# Binding a DUF507 protein: a strand edge beside a helical surface

The site on this bacterial DUF507 domain-containing protein poses a mixed chemical problem. An exposed strand offers backbone groups that need hydrogen-bond partners, while the neighboring helices present hydrophobic side chains among charged and polar ones. A binder has to cover the greasy surface and compensate the polar groups for any water it displaces.

Target sequence: MRLSKHKIEYLSDRILKLIQNHGQIHILANEDLLVRAVDDAVMENMRAEDEIDAEVEGLISQNVDEIRAMDMDMGALRSKMKREIARKRNFTL

The starting design is an 89-residue minibinder: PPIRRVRASESGAELAIEARTGEELMEMFAEIADLVGSPEGRAFAINILKEILASMAESPEGRELLEEMRRLPPEGFTESERNFHEFLQ

In silico complex, binder last:
């Protein structure tokens, strides 16, 4: 499930402020690019997770009869598949 | 030990990161990665930190600090530190 836009904007702001205000981190040049990079990372993360979710649902669709025969908890199955696909893509959930 | 100052970058932004030891650096990055105490927030922070970490590895001093972090014994780590340490492996 995708994070809400408000939560994503909140997280981007928190990450940026923590980097900007941390005593061990000094922004030497191009701070506007750091702001863009944090925003882009959030948007890219949303896109990547959407792709993972789409792959999970596609695999379920392709195997619907076999999955019904297994009589499984669909929430647990989706969660497990999502973790495995994310791991293969080096995507942190 | 003397403060090490390592250049890093994030999508063209230029940063300097200062740390005396790998332990000090670990505490800093774990704090950033555990920003709001949620799995979603940690995931975003870690994905941003990946590029910073990769750019730090481009210098000998950065590589040395990163190896010091990787070698830290996990005894006594908080959950946040343990999660970030596993990510580094």
């Amino acid at each position: 499930m995708r994070l809400s836009k408000h939560k994503i904007e909140y997280l981007s702001d928190r990450i940026l402020k923590l980097i900007q205000n941390h005593g061990q981190i000094h922004i030497l040049a191009n701070e506007d690019l750091l702001v863009r990079a944090v925003d882009d990372a959030v948007m890219e993360n949303m896109r990547a997770e959407d792709e993972i979710d789409a792959e999970v649902e596609g695999l379920i669709s392709q195997n619907v009869d076999e999955i019904r025969a297994m009589d499984m908890d669909m929430g647990a199955l989706r969660s497990k598949m999502k973790r495995e696909i994310a791991r293969k893509r080096n995507f942190t959930l | 030990p003397p403060i090490r100052r390592v250049r890093a970058s994030e999508s063209g932004a230029e940063l300097a990161i200062e740390a005396r030891t790998g332990e000090e650096l670990m505490e800093m990055f774990a704090e950033i990665a555990d920003l709001v105490g949620s799995p979603e927030g940690r995931a975003f922070a870690i994905n941003i930190l990946k590029e910073i970490l990769a750019s730090m590895a481009e210098s000998p001093e950065g590589r040395e600090l990163l190896e010091e972090m990787r070698r830290l014994p996990p005894e006594g780590f908080t959950e946040s530190e343990r999660n970030f340490h596993e990510f580094l492996q």

All structures and binding changes described here are computational predictions, not experimental observations. Each design is made from, and compared with, the current lead, meaning the best design so far.

## The paired strands and their surroundings

The first design carries L15Y/M28Q, and the predicted verdict is destabilizing for binding. In the starting binder, Leu15 on strand 2 rests against target Ile27, and Met28 on helix 1 lies across target His22, Gln24 and Ile25. Both replacements are more polar, which may suit these partly hydrophobic patches less well. The variant cannot be placed reliably on the target, however, and neither mutation can be blamed alone.

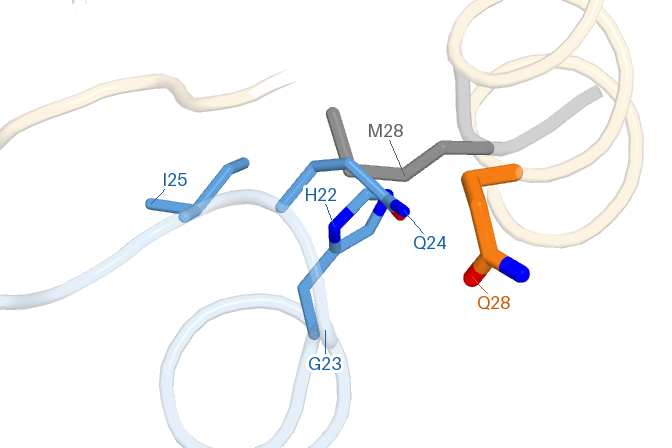
M28Q near target His22, Gly23, Gln24 and Ile25, with the old side chain gray, the new one orange and target residues blue. The close-ups each come from a single predicted structure, whose polar contacts are dashed; a bond that most other predictions lack is treated as absent in the text.

Following S11W/G12V, predicted affinity decreases. In this binder loop, Ser11 grazes target Leu33 and Ala37, and the Gly12 backbone hydrogen-bonds to target Asn30. No dependable structure emerges for the variant. Valine may resist a backbone shape that glycine allows, or tryptophan may be too bulky.

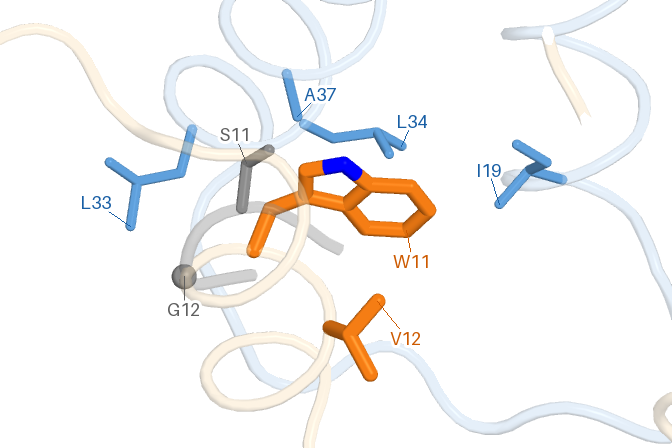
S11W/G12V with target Ile19, Leu33, Leu34 and Ala37.

E18Q probably impairs binding, according to the model. Binder Glu18, on strand 2, pairs its backbone with target Gln24 and both touches and hydrogen-bonds to target His26. Glutamine keeps the shape but removes the charge, which might weaken the histidine interaction, although the variant's binding geometry is uncertain.

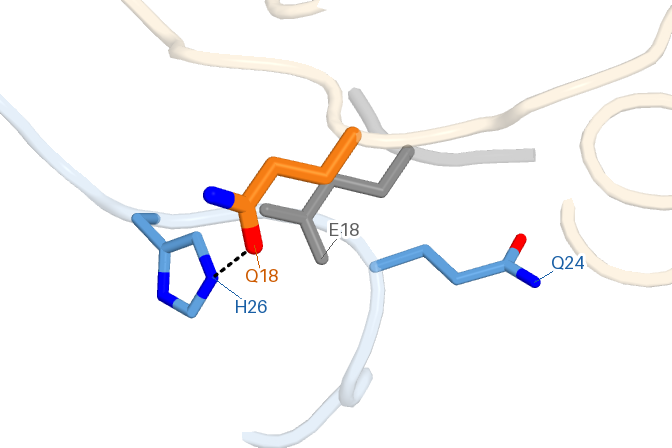
E18Q with target Gln24 and His26.

From what the model says, E18I likely diminishes binding. There is no trustworthy placement to inspect, but an isoleucine side chain cannot hydrogen-bond to target His26. The starting design, which remains the current lead, may depend on that interaction.

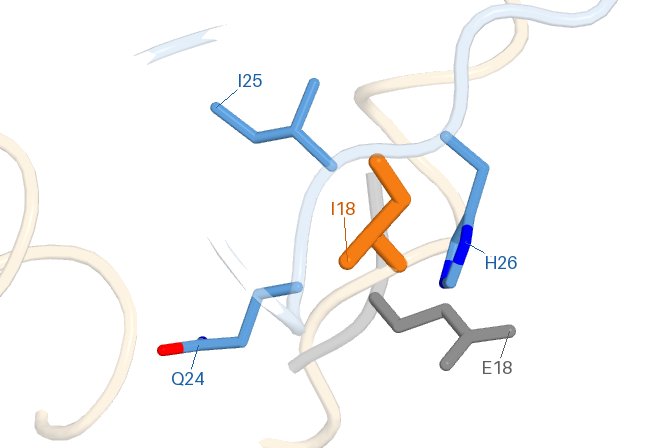
E18I laid onto the earlier design's pose, with target Gln24, Ile25 and His26.

## Across the binder's helices and strand 2

The computed binding call for A16E/F44I is a large gain. Binder Glu16 does what alanine does, pairing its backbone with target His26 and resting on target Leu28. On binder helix 2, Phe44 reaches target Leu3, Ile8, Leu11 and Asn45, whereas Ile44 sits among target Ile15, Ala41, Val42 and Asn45. Contacts shift elsewhere too: binder Arg7 meets target Leu28, while binder Leu35 and Ile48 leave target Ile15.

The compact, branched isoleucine plausibly seats better between the target's helices, though the credit belongs to the pair of mutations. Both are carried forward in the new lead.

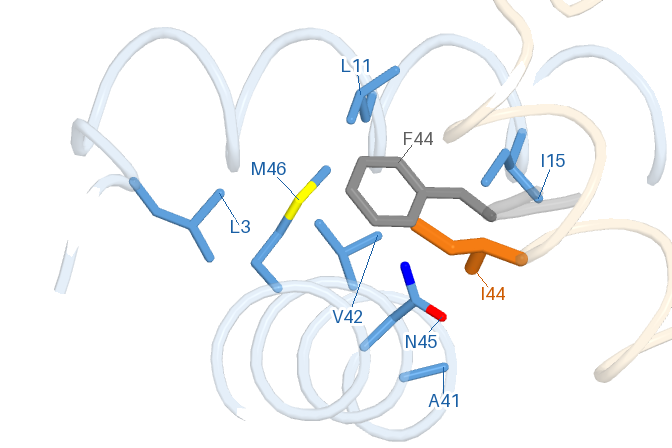
F44I with target Leu3, Leu11, Ile15, Ala41, Val42, Asn45 and Met46.

For E24I, the predicted verdict is strongly destabilizing for binding. Binder Glu24, on helix 1, only brushes target Gln24, and the variant has no well-defined bound position. So slight a contact does not explain the loss, although a hydrophobic side chain may be poorly suited to this polar edge.

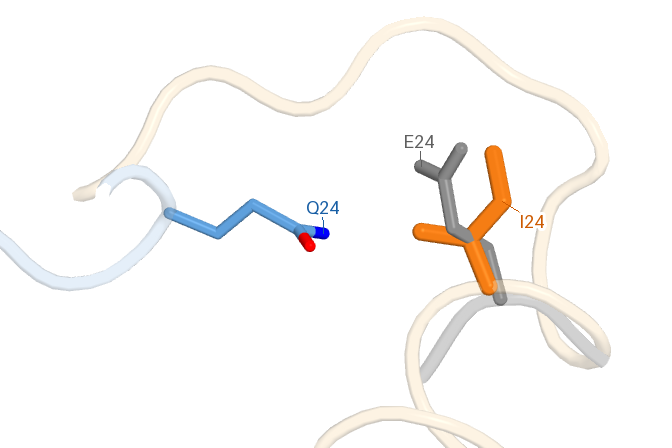
E24I laid onto the earlier design's pose, with target Gln24.

With E24L/V36F, modelled affinity falls below that of the current lead. Binder Leu24 still only brushes target Gln24. Further along helix 1, Val36 contacts target Ile15 and Leu18, but Phe36 lies against target Tyr10 and Arg14 instead. Backbone hydrogen bonds to that arginine disappear, and binder Ile17 loses target Ile25. The ring may displace the helix, but its effect cannot be separated from that of E24L.

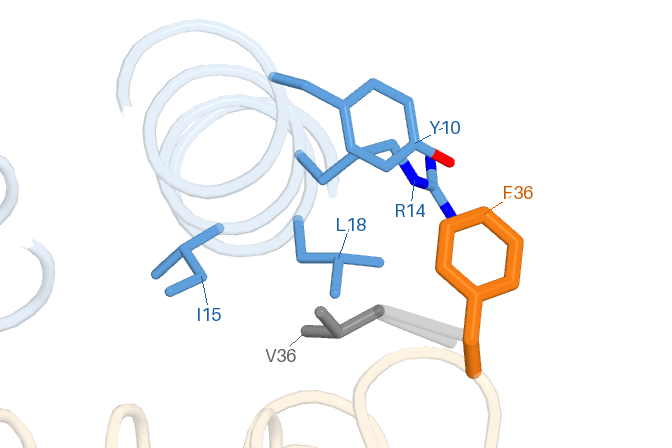
V36F with target Tyr10, Arg14, Ile15 and Leu18.

E18D is expected to make little difference to binding and is not retained. The binder's shorter Asp18 gives up packing against target Gln24 and His26 but keeps the hydrogen bonds to both. A carboxylate of either length appears to serve.

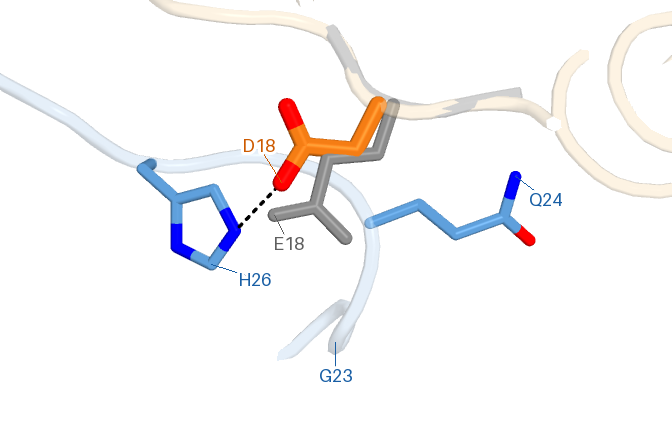
E18D with target Gly23, Gln24 and His26.

The model indicates that I17Q likely diminishes binding severely. Binder Ile17 nestles against target Ile25, a hydrophobic contact between the paired strands. The variant cannot be positioned with confidence, but burying a polar amide there without partners would be costly.

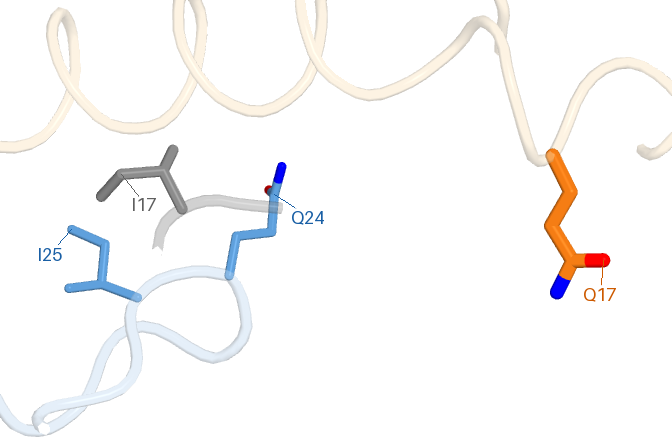
I17Q laid onto the earlier design's pose, with target Gln24 and Ile25.

The predicted call for A13I is essentially no change, so the current lead stands. On binder strand 2, Ala13 touches target Leu34, and Ile13 extends to target Asn30, Leu33 and Ala37 as well. Among other shifts, binder Glu10 loses target Leu34 and binder Val36 loses target Ile15, so gains and losses may cancel.

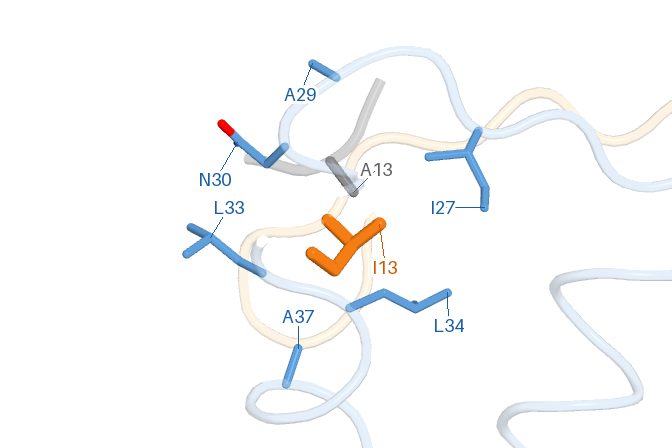
A13I with target Ile27, Ala29, Asn30, Leu33, Leu34 and Ala37.

## Binder helices 1, 2 and 4

For I44Y, the computed verdict is strongly destabilizing for binding. Binder Tyr44 keeps target Val42 and Asn45 but trades target Ile15 and Ala41 for Leu11, which the original phenylalanine also touches. This single mutation shows that position 44 matters in the model, and suggests that aromatic rings fit poorly where isoleucine sits.

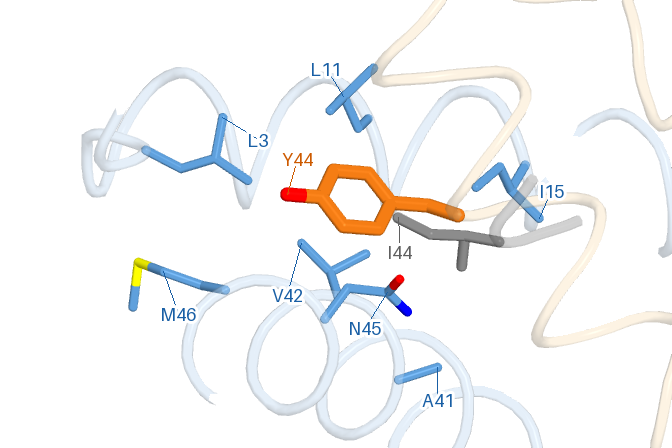
I44Y with target Leu3, Leu11, Ile15, Ala41, Val42, Asn45 and Met46.

Following N83P, predicted affinity increases, and this design becomes the current lead. Neither asparagine nor proline at this position in binder helix 4 makes lasting contact with the target, so contacts do not explain the gain. Proline restricts the backbone and might act indirectly through the binder's shape.

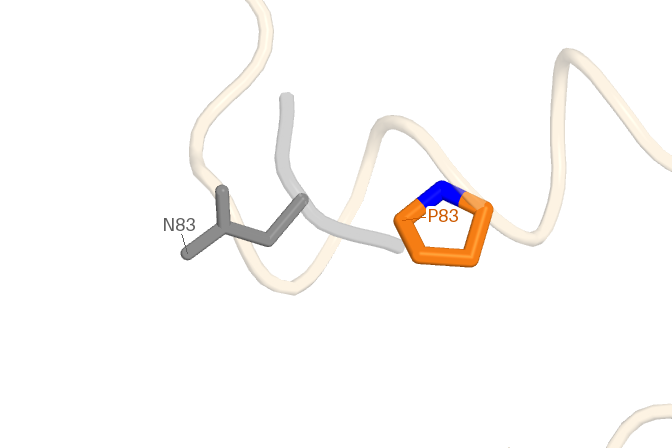
N83P, with the old binder laid onto the new pose and no target residue near enough to draw.

V36L/I48S probably impairs binding, as modelled. Binder Leu36 keeps target Ile15 but exchanges target Leu18 for Arg14. On binder helix 2, Ile48 covers target Val38 and Ala41, whereas Ser48 scarcely reaches the alanine. A small polar residue may leave that hydrophobic patch poorly filled, though either mutation could be responsible.

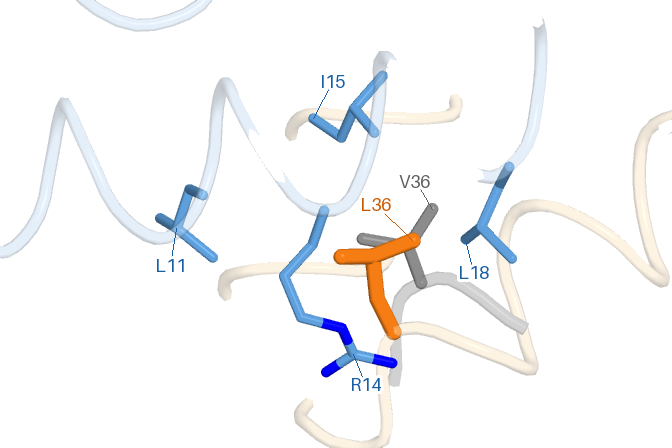
V36L with target Leu11, Arg14, Ile15 and Leu18.

## The binder's loop, strand 2 and helix 1

Made on the current lead, E18I likely has no appreciable effect on predicted binding and is not kept. Binder Ile18 preserves the backbone pairing with target Gln24 but loses target His26, while binder Met28 gains target Ile25. The same mutation is unfavorable in the starting design. Perhaps an interface that is better supported elsewhere can spare the histidine contact, a reminder that a mutation's effect depends on its background.

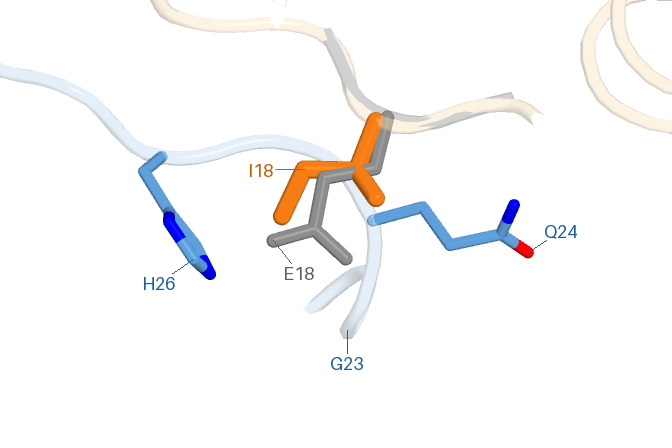
E18I with target Gly23, Gln24 and His26.

The computed call for S11Q/L35W is no real change, and neither mutation carries forward. Binder Gln11 makes fuller contact with target Ala37 than serine does. On helix 1, Trp35 reproduces leucine's contact with target Leu18 and its backbone hydrogen bond to target Arg14, so the larger ring finds no new partner.

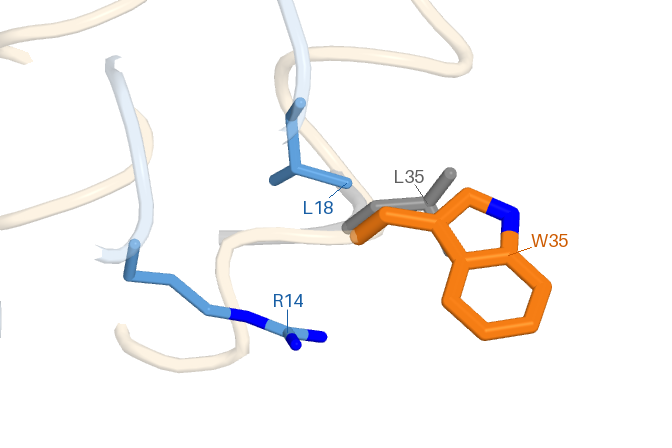
L35W with target Arg14 and Leu18.

For S11F, the predicted verdict is neutral for binding, leaving the current lead in place. Binder Phe11 spreads over target Leu33, Arg36 and Ala37, where serine makes only glancing contact. Simply covering more of this helix seems to bring little benefit.

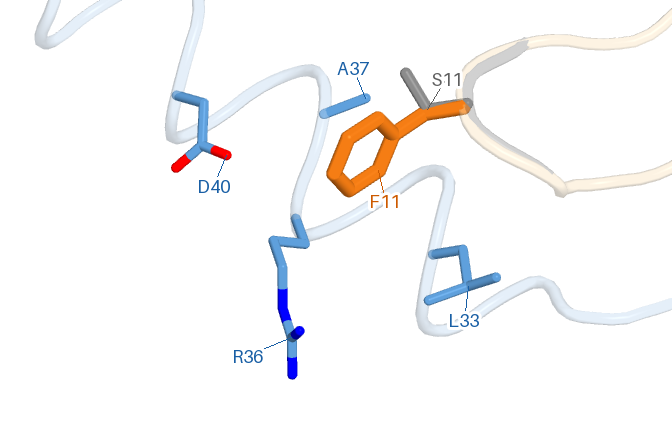
S11F with target Leu33, Arg36, Ala37 and Asp40.

With M28K, modelled affinity is roughly maintained, and the current lead keeps methionine. Binder Lys28 lies against target His22 and Gln24 as Met28 does, presumably because its long aliphatic stem can fill a similar space. Binder Phe29 gains target Ile25, while binder Glu24 loses a hydrogen bond that it makes to target Gln24 in the current lead.

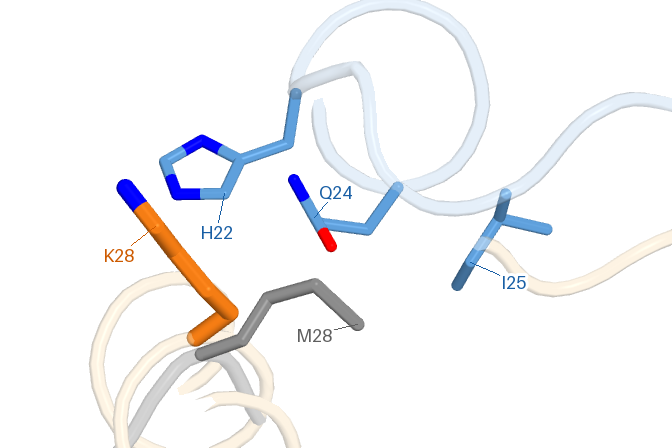
M28K with target His22, Gln24 and Ile25.

G12P/I17Y is predicted to impair binding greatly. The mutations alter both binder Gly12, whose backbone bonds to target Asn30, and binder Ile17, the partner of target Ile25. No reliable complex emerges. Proline could distort the loop, tyrosine could crowd the paired strands, or both could happen.

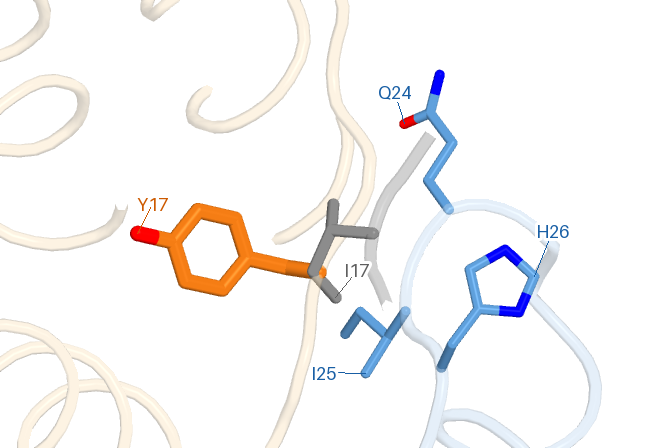
I17Y with target Gln24, Ile25 and His26.

From what the model says, S11R likely enhances binding by a large margin, and it joins the lead. Where binder Ser11 skims target Leu33 and Ala37, Arg11 stretches along target Ala37, Asp40, Ala41 and Glu44. Its stem can cover the alanines while its positive tip approaches the acidic residues. Charge complementarity is an inference, but it fits the absence of a gain in designs with glutamine, phenylalanine or tryptophan here.

The surroundings adjust as well. Binder Leu15 gains target Leu34 and binder helix 2 adds contacts with target Thr92 and Leu93, while the binder's backbone hydrogen bonds to target Ala29 and Asn30 are lost.

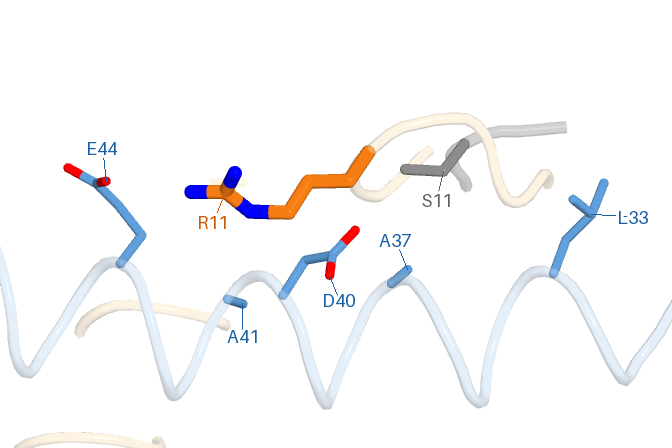
S11R with target Leu33, Ala37, Asp40, Ala41 and Glu44.

## The whole interface

The best design overall carries S11R/A16E/F44I/N83P and is predicted to bind far better than the start, with a confidently modelled interface.

Its sequence is: PPIRRVRASERGAELEIEARTGEELMEMFAEIADLVGSPEGRAIAINILKEILASMAESPEGRELLEEMRRLPPEGFTESERPFHEFLQ

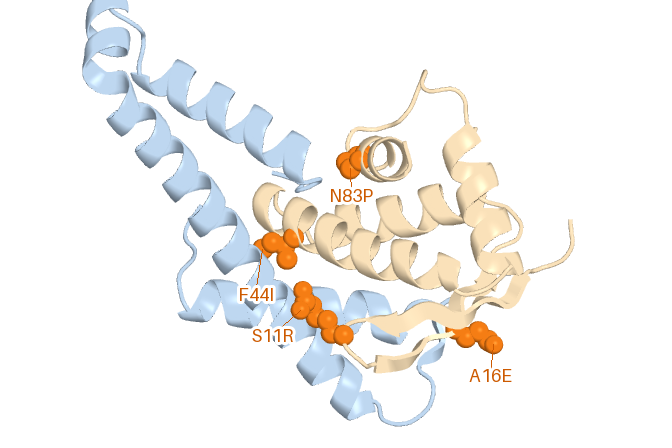
The final complex, with the target pale blue, the binder pale orange and side chains that differ from the start as orange spheres.

The predictions favor a binder whose strand pairs with target Gln24, His26 and Leu28 through the backbone at binder positions 18, 16 and 14. Between these, aliphatic Leu15 and Ile17 meet target Ile27 and Ile25. An acidic residue at binder position 18 is the safer choice, although a stronger background tolerates isoleucine.

Against the target's helices, the predictions favor compact aliphatic side chains: isoleucine at binder position 44 and, on the weaker evidence of paired mutations, Val36 and Ile48. Around that core they favor binder Arg11 beside target Asp40 and Glu44, binder Glu24 beside target Gln24, and binder Pro83 away from direct contact.

They argue against an aromatic ring at binder position 44, a polar side chain at 17, a hydrophobic one at 24 and, less certainly, replacing Gly12. Extra bulk alone at binder positions 11, 13 or 35 brings no predicted gain. In the model, this target rewards a close aliphatic fit at the center and a positive charge facing its acidic rim.